# Fitting a minibinder to a hemerythrin-like protein

The site on this hemerythrin-like domain-containing protein mixes exposed nonpolar side chains with glutamates, lysines and an arginine. A binder must displace water from this largely helical surface without stranding charged groups.

Target sequence: MKIFEALRQDHEKQRLLLKILAETSGDTAARREYYQELKDQLESHAVAEERHFYSPLLKKDEAVDLTRHGIAEHHEIDELIEKLDETKMDSPGWLRHLKSLQEKVEHHLADEEQEFFQVAGRLLNDSQKSKLADAYQEEMAKELAPH

Starting 68-residue minibinder: RPLTPEERRVARVSREAFERQLAYARRRGLEELPEGREIVAEVRRHIRREDPSAEPVARLAVRLADIR

In silico complex, binder last:
Amino acid sequence: MKIFEALRQDHEKQRLLLKILAETSGDTAARREYYQELKDQLESHAVAEERHFYSPLLKKDEAVDLTRHGIAEHHEIDELIEKLDETKMDSPGWLRHLKSLQEKVEHHLADEEQEFFQVAGRLLNDSQKSKLADAYQEEMAKELAPH
Amino acid sequence: RPLTPEERRVARVSREAFERQLAYARRRGLEELPEGREIVAEVRRHIRREDPSAEPVARLAVRLADIR
């Protein structure tokens, strides 16, 4: 598997979890469990992506601004998660904040998949794409492993 | 007709989510209820077809949460 397919696979998991959570109502077991899964996926993905996809690209002039923008968007996503954590799950505000998170995540993923991947695809050869995928997936497995 | 790469990604993620719904139902004992058994049967049909989409995953997740 190559790096862009590995990233797209995890992006689709994030889209699905957000879609499920947007359909929940109140402080239910399903909302609590899916929200925890979403947080684990978002945090692990951001860490693995920054370490194994963004970091190598910071060395390339053509990708520096896109990479810094992506890191900034990861911080904005973290701030929205903090807002959700501070909000009671049975509050009407919880779903409002979740939909704000969904909008931010989906915009970030779409921009990344359209512009950033095309630029990175020109900068990486097939060997690099495979090695980055291996490193990314190994990090994801480590970050998501139960203790 | 064959699935596009994007459709294959959605199908793979949806199947994994359906498998998580089965685990959730088992942990909560929902298969002891007639409605829970119906939902689990529908989830299994989606897995067998190997063409799950995001909409059934979300709908069935909400139905499982609403049991009671």
């Amino acid at each position: 598997m190559k790096i862009f397919e590995a990233l797209r696979q995890d992006h689709e998991k994030q889209r699905l979890l957000l879609k499920i959570l947007a359909e929940t109502s109140g402080d239910t077991a399903a909302r609590r469990e899916y929200y925890q899964e979403l947080k684990d996926q978002l945090e692990s993905h951001a860490v693995a992506e920054e370490r194994h996809f963004y970091s190598p690209l910071l060395k390339k002039d053509e990708a520096v601004d896109l990479t810094r923008h992506g890191i900034a968007e990861h911080h904005e996503i973290d701030e929205l998660i903090e807002k959700l954590d501070e909000t009671k799950m049975d509050s009407p505000g919880w779903l409002r904040h979740l939909k704000s998170l969904q909008e931010k995540v989906e915009h970030h993923l779409a921009d990344e998949e359209q512009e950033f991947f095309q630029v990175a695809g020109r900068l990486l050869n097939d060997s690099q794409k495979s090695k980055l995928a291996d490193a990314y997936q190994e990090e994801m497995a480590k970050e998501l492993a139960p203790h | 007709r064959p699935l596009t790469p994007e459709e294959r990604r959605v199908a793979r993620v949806s199947r994994e989510a359906f498998e998580r719904q089965l685990a959730y139902a088992r942990r909560r004992g929902l298969e002891e209820l007639p409605e829970g058994r119906e939902i689990v049967a529908e989830v299994r049909r989606h897995i067998r077809r190997e063409d799950p989409s995001a909409e059934p995953v979300a709908r069935l997740a909400v139905r499982l949460a609403d049991i009671r």

All structures and outcomes here are computed, with nothing measured in a laboratory. Each step places mutations in the binder, building on the best design so far.

## Step 1: E55->D/A58->I

In binder helix 3, E55 forms a salt bridge with target K19, and A58 rests on target I20. With E55->D/A58->I, the predicted association deteriorates. The variant has no reliable pose to explain why, and the starting design stays.

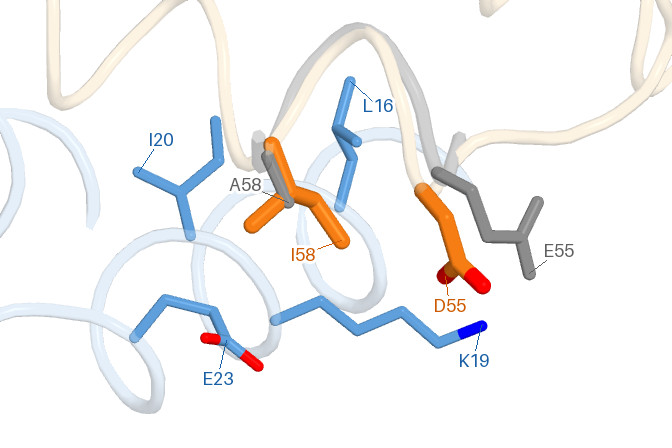
E55->D/A58->I near target L16, K19, I20 and E23, with old side chains gray, new ones orange and target residues blue. Only one of the repeated predictions is pictured each time, with dashes for its possible hydrogen bonds; only those that persist from model to model count as bonds in the text.

## Step 2: A17->N/A58->V

Binder A17, in helix 1, grazes target L16, while A58 meets target I20. When A17->N/A58->V is introduced, the complex is predicted to be weaker, and the pair is dropped. Its geometry is uncertain, but a polar amide may be a poor neighbor for leucine.

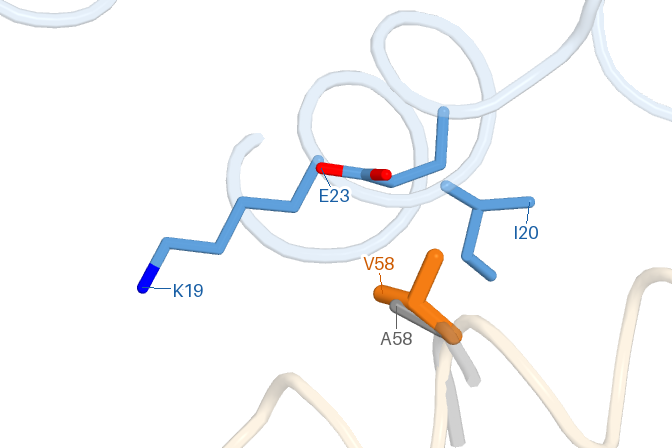
A58->V beside target K19, I20 and E23.

## Step 3: E16->Q/A61->P

Binder E16 pairs with target K13, and A61 lies against target Y34. When E16->Q/A61->P enters the best design so far, predicted binding declines, so neither is kept. No dependable pose emerges. Glutamine removes a charge and proline may distort helix 3; either could be responsible.

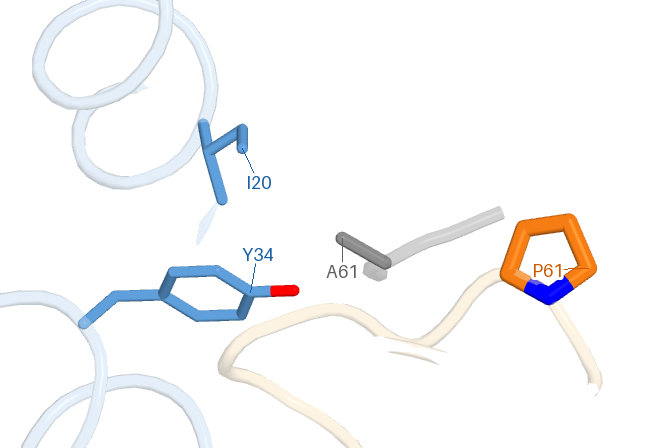
A61->P, laid onto the earlier design's pose, with target I20 and Y34.

## Step 4: V10->K/V62->A

Binder V10 touches target E12, and V62 touches target E23. For V10->K/V62->A, predicted binding is lower, and the starting design remains. The variant cannot be placed with confidence, though lost valine packing may outweigh any attraction between lysine and glutamate.

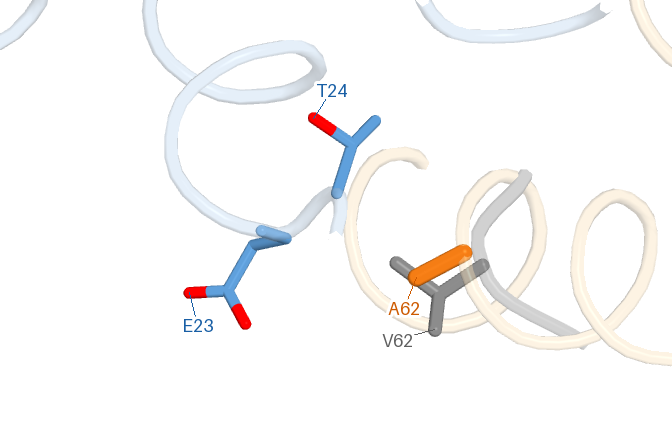
V62->A beside target E23 and T24.

## Step 5: E55->Q/A65->R

Binder E55 pairs with target K19, while A65, farther along helix 3, only brushes target T28 and A30. One would expect the E55->Q/A65->R variant to bind far more tightly than the best design so far. Both mutations are carried forward.

Q55 hydrogen-bonds to target E23. R65 lies against target A30 and Y34 and forms a salt bridge with target E33, while binder D66 gains a hydrogen bond to the target backbone. Arginine plausibly fits because its long stem packs while its tip reaches an acid, although the two mutations are not tested separately.

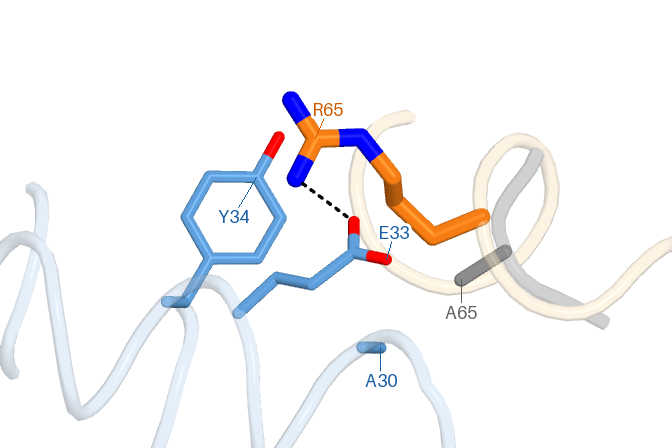
A65->R with target A30, E33 and Y34, the old binder laid onto the variant's pose.

## Step 6: A17->F/A58->V

Binder A17 scarcely reaches target L16, and A58 now contacts target K19 and I20. With A17->F/A58->V, the modelled association improves, making this the best design so far.

F17 spans target L16, I20 and Y34, and V58 adds contact with target E23. Binder R59 also gains a salt bridge to that glutamate. The aromatic ring probably buries a nonpolar patch that alanine leaves open. A58->V also appears in step 2, but with a different partner and background, so neither mutation earns sole credit.

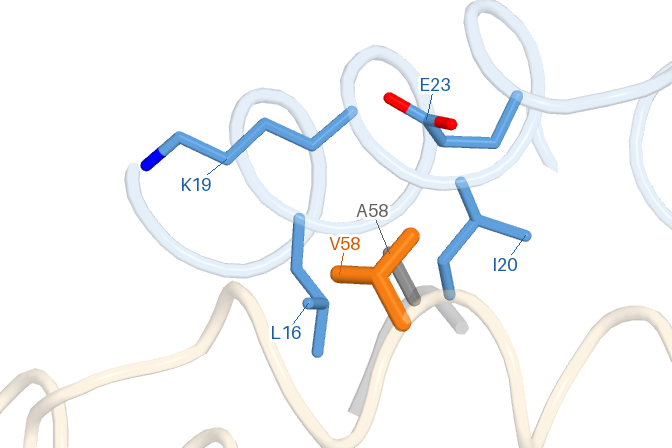
A58->V among target L16, K19, I20 and E23.

## Step 7: R9->Y/R65->L

Binder R9, in helix 1, pairs with target E5 and lies along target R8, Q9 and E12. R65 now bridges target E33 and E37. When R9->Y/R65->L is introduced, the computed complex is far weaker, and both arginines stay. No trustworthy pose results, but removing charge partners at both ends of the site is a likely cause.

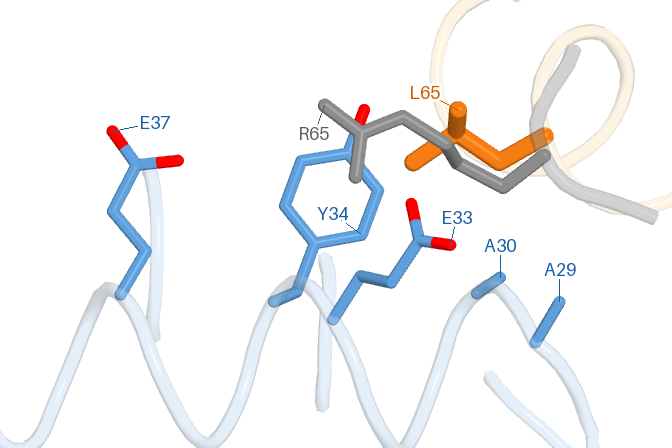
R65->L near target A30, E33, Y34 and E37.

## Step 8: V10->L/V62->I

Binder V10 rests on target E12, and V62 on target E23 and T24. When V10->L/V62->I enters the best design so far, predicted binding holds about steady, and the pair is not adopted. L10 keeps the same partner and I62 adds target I20, but binder R59 loses its salt bridge. These changes may offset one another.

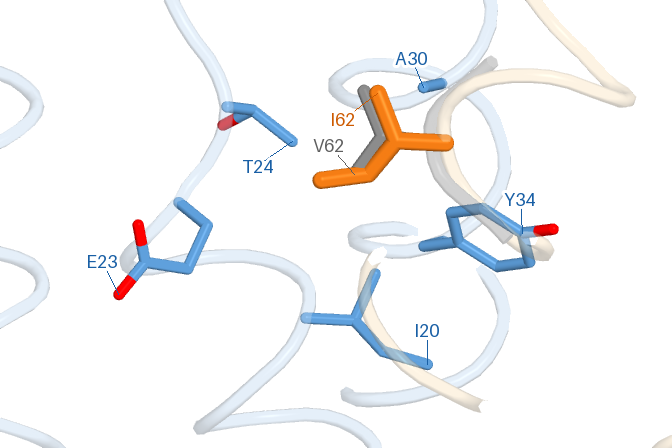
V62->I with target I20, E23 and T24.

## Step 9: P52->L/V62->I

Binder P52 sits in a loop without lasting target contact, while V62 meets target E23 and T24. For P52->L/V62->I, predicted binding is essentially steady, so neither is retained. L52 finds no partner, and I62 again reaches target I20, suggesting that this extra packing brings little net benefit.

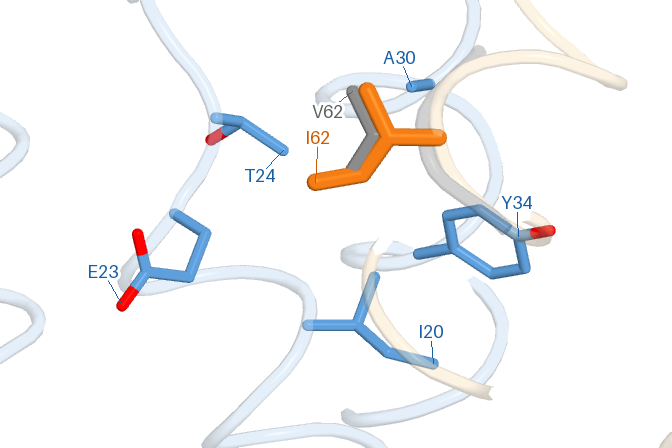
V62->I near target I20, E23, T24 and Y34.

## Step 10: S14->Y/A61->S

Binder S14, in helix 1, skims target L16. A61 contacts target I20 and Y34, with a backbone hydrogen bond to the latter. One would expect the S14->Y/A61->S variant to bind about as tightly as the best design so far, which stays. Y14 settles against target L16, and S61 preserves alanine's contacts, probably because it is similarly small.

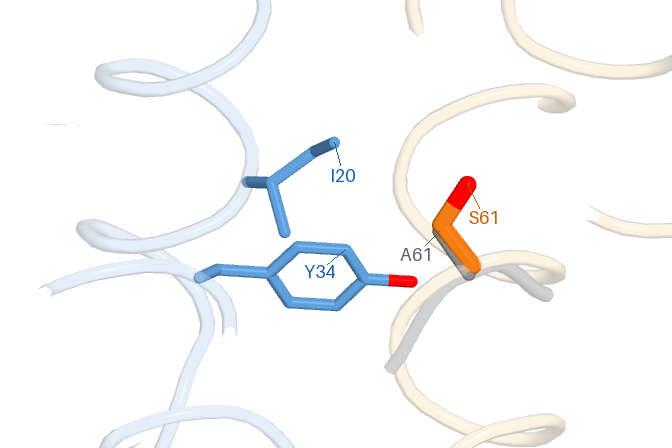
A61->S beside target I20 and Y34.

## Step 11: E50->G/V62->I

Binder E50 is a loop residue with no stable partner on the target, and V62 touches target E23 and T24. With E50->G/V62->I, the predicted association seems to hold, and the pair is set aside. G50 remains unengaged, while I62 adds target A30. Position 62 apparently accepts an extra carbon without needing it.

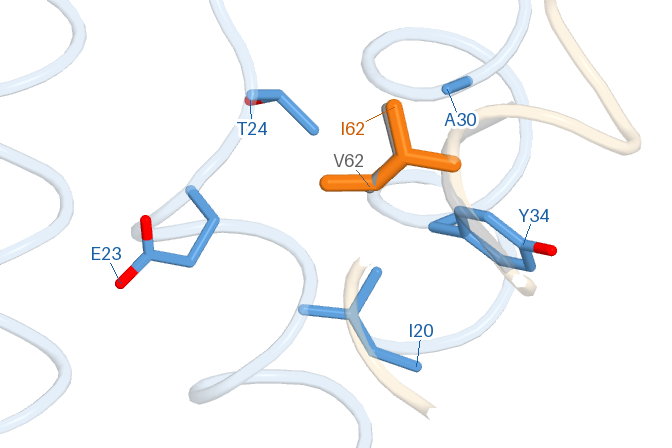
V62->I with target E23, T24 and A30.

## Step 12: Q55->M/R65->M

Binder Q55 now only grazes target E23, whereas R65 covers target A30 and Y34 and pairs with target E33 and E37. When Q55->M/R65->M is introduced, the predicted complex is far weaker, and the variant is discarded. Its placement is unresolved. Methionine offers length without charge, so missing salt bridges are a plausible explanation.

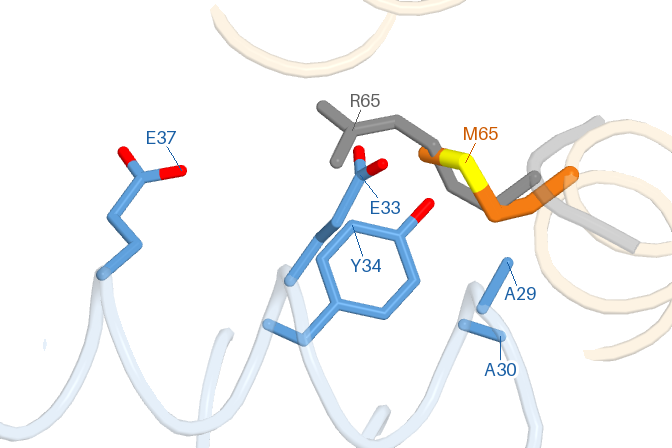
R65->M near target A30, E33, Y34 and E37.

## Step 13: R12->N/D66->K

Binder R12, in helix 1, lightly touches target Q9. D66, in helix 3, hydrogen-bonds to target T28 and the backbone of target A29 and A30. When R12->N/D66->K enters the best design so far, predicted binding declines sharply, and both are rejected. Neither new residue keeps a steady target contact. Lysine's side chain cannot accept hydrogen bonds as a carboxylate does, which may explain much of the loss.

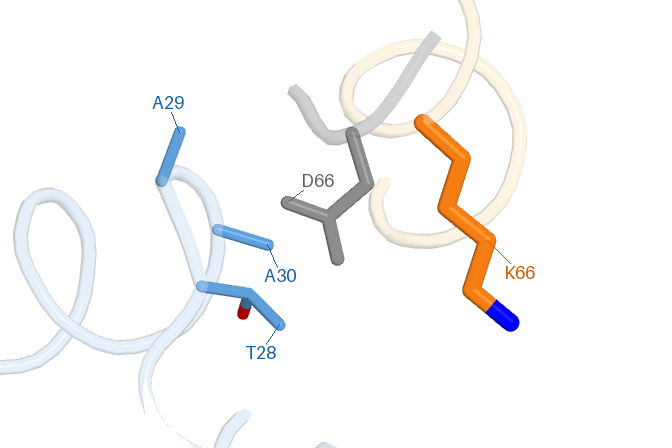
D66->K beside target T28, A29 and A30.

## Step 14: R59->Y/D66->E

Binder R59 pairs with target E23, and D66 engages target T28, A29 and A30. For R59->Y/D66->E, computed binding is roughly steady, and the design is left unchanged. Y59 has no lasting contact. E66 loses the backbone hydrogen bonds but keeps its packing and the bond to target T28. An acid of either length seems adequate, and the R59 salt bridge appears dispensable.

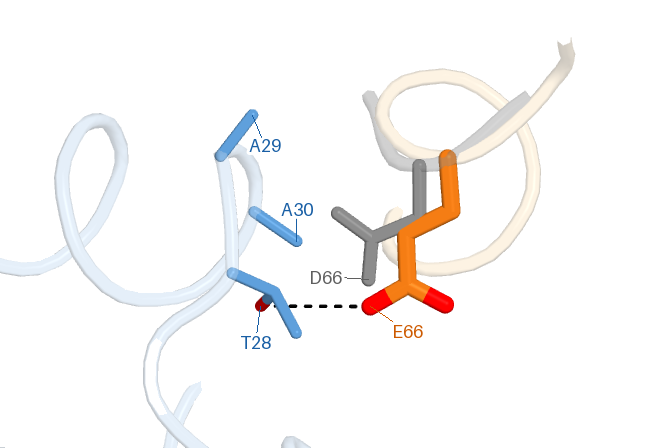
D66->E beside target T28, A29 and A30.

## Step 15: S14->A/R65->N

Binder S14 makes glancing contact with target L16, and R65 bridges target E33 and E37. One would expect the S14->A/R65->N variant to bind far more weakly than the best design so far, so it is dropped. A14 has no steady contact. N65 still touches target A30 and hydrogen-bonds to target Y34, but both salt bridges vanish, suggesting that neutral polarity cannot replace arginine's charge and reach.

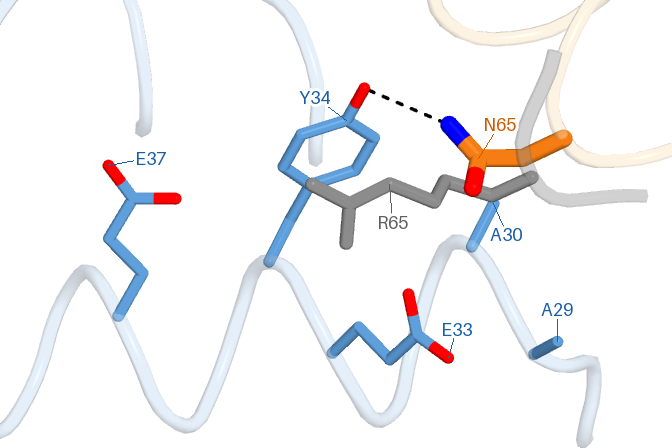
R65->N near target A30, E33, Y34 and E37.

## Step 16: F17->M/V58->I

Binder F17 covers target L16, I20 and Y34, while V58 meets target K19, I20 and E23. With F17->M/V58->I, the predicted association deteriorates, and neither is kept. M17 loses target I20, I58 adds target L16, and binder A61 loses its backbone hydrogen bond. A flexible chain may fill this patch less well than a ring, though isoleucine could share the blame.

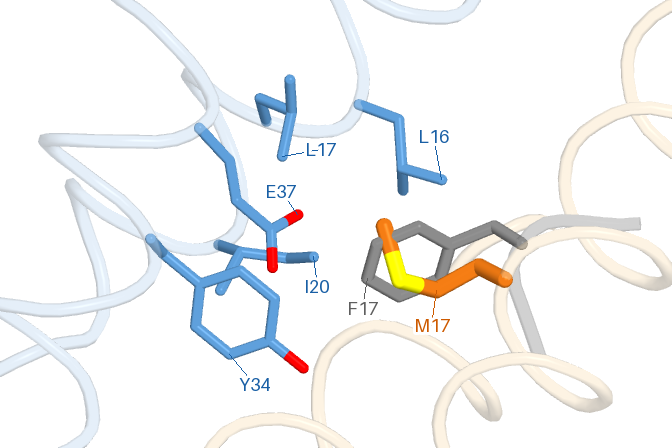
F17->M among target L16, I20 and Y34.

## What this target wants from a binder

The best design overall carries A17->F/E55->Q/A58->V/A65->R and is predicted to bind far better than the start.

Final sequence: RPLTPEERRVARVSREFFERQLAYARRRGLEELPEGREIVAEVRRHIRREDPSAQPVVRLAVRLRDIR

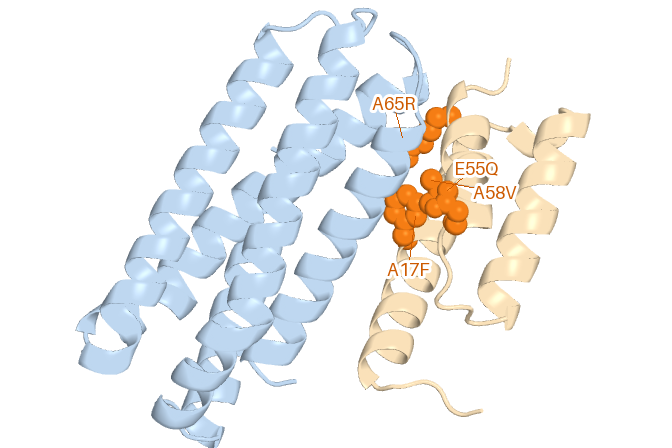
The whole final complex, with the target pale blue, the binder pale orange and side chains that differ from the start as orange spheres.

Because mutations come in pairs, the preferences of single positions are inferences. The predictions favor arginine at binder position 65, facing target E33 and E37, and an acid at 66, beside target T28. They also favor phenylalanine at 17 together with valine at 58, covering the patch around target L16, I20 and Y34. Binder R9, paired with target E5, may support the other end of the interface.

Binder position 61 tolerates alanine or serine, and 62 valine or isoleucine, while extra bulk at 10 or 14 and the tested loop changes bring no clear gain. The predictions argue against uncharged replacements at 65, lysine at 66, asparagine or methionine at 17, and proline at 61.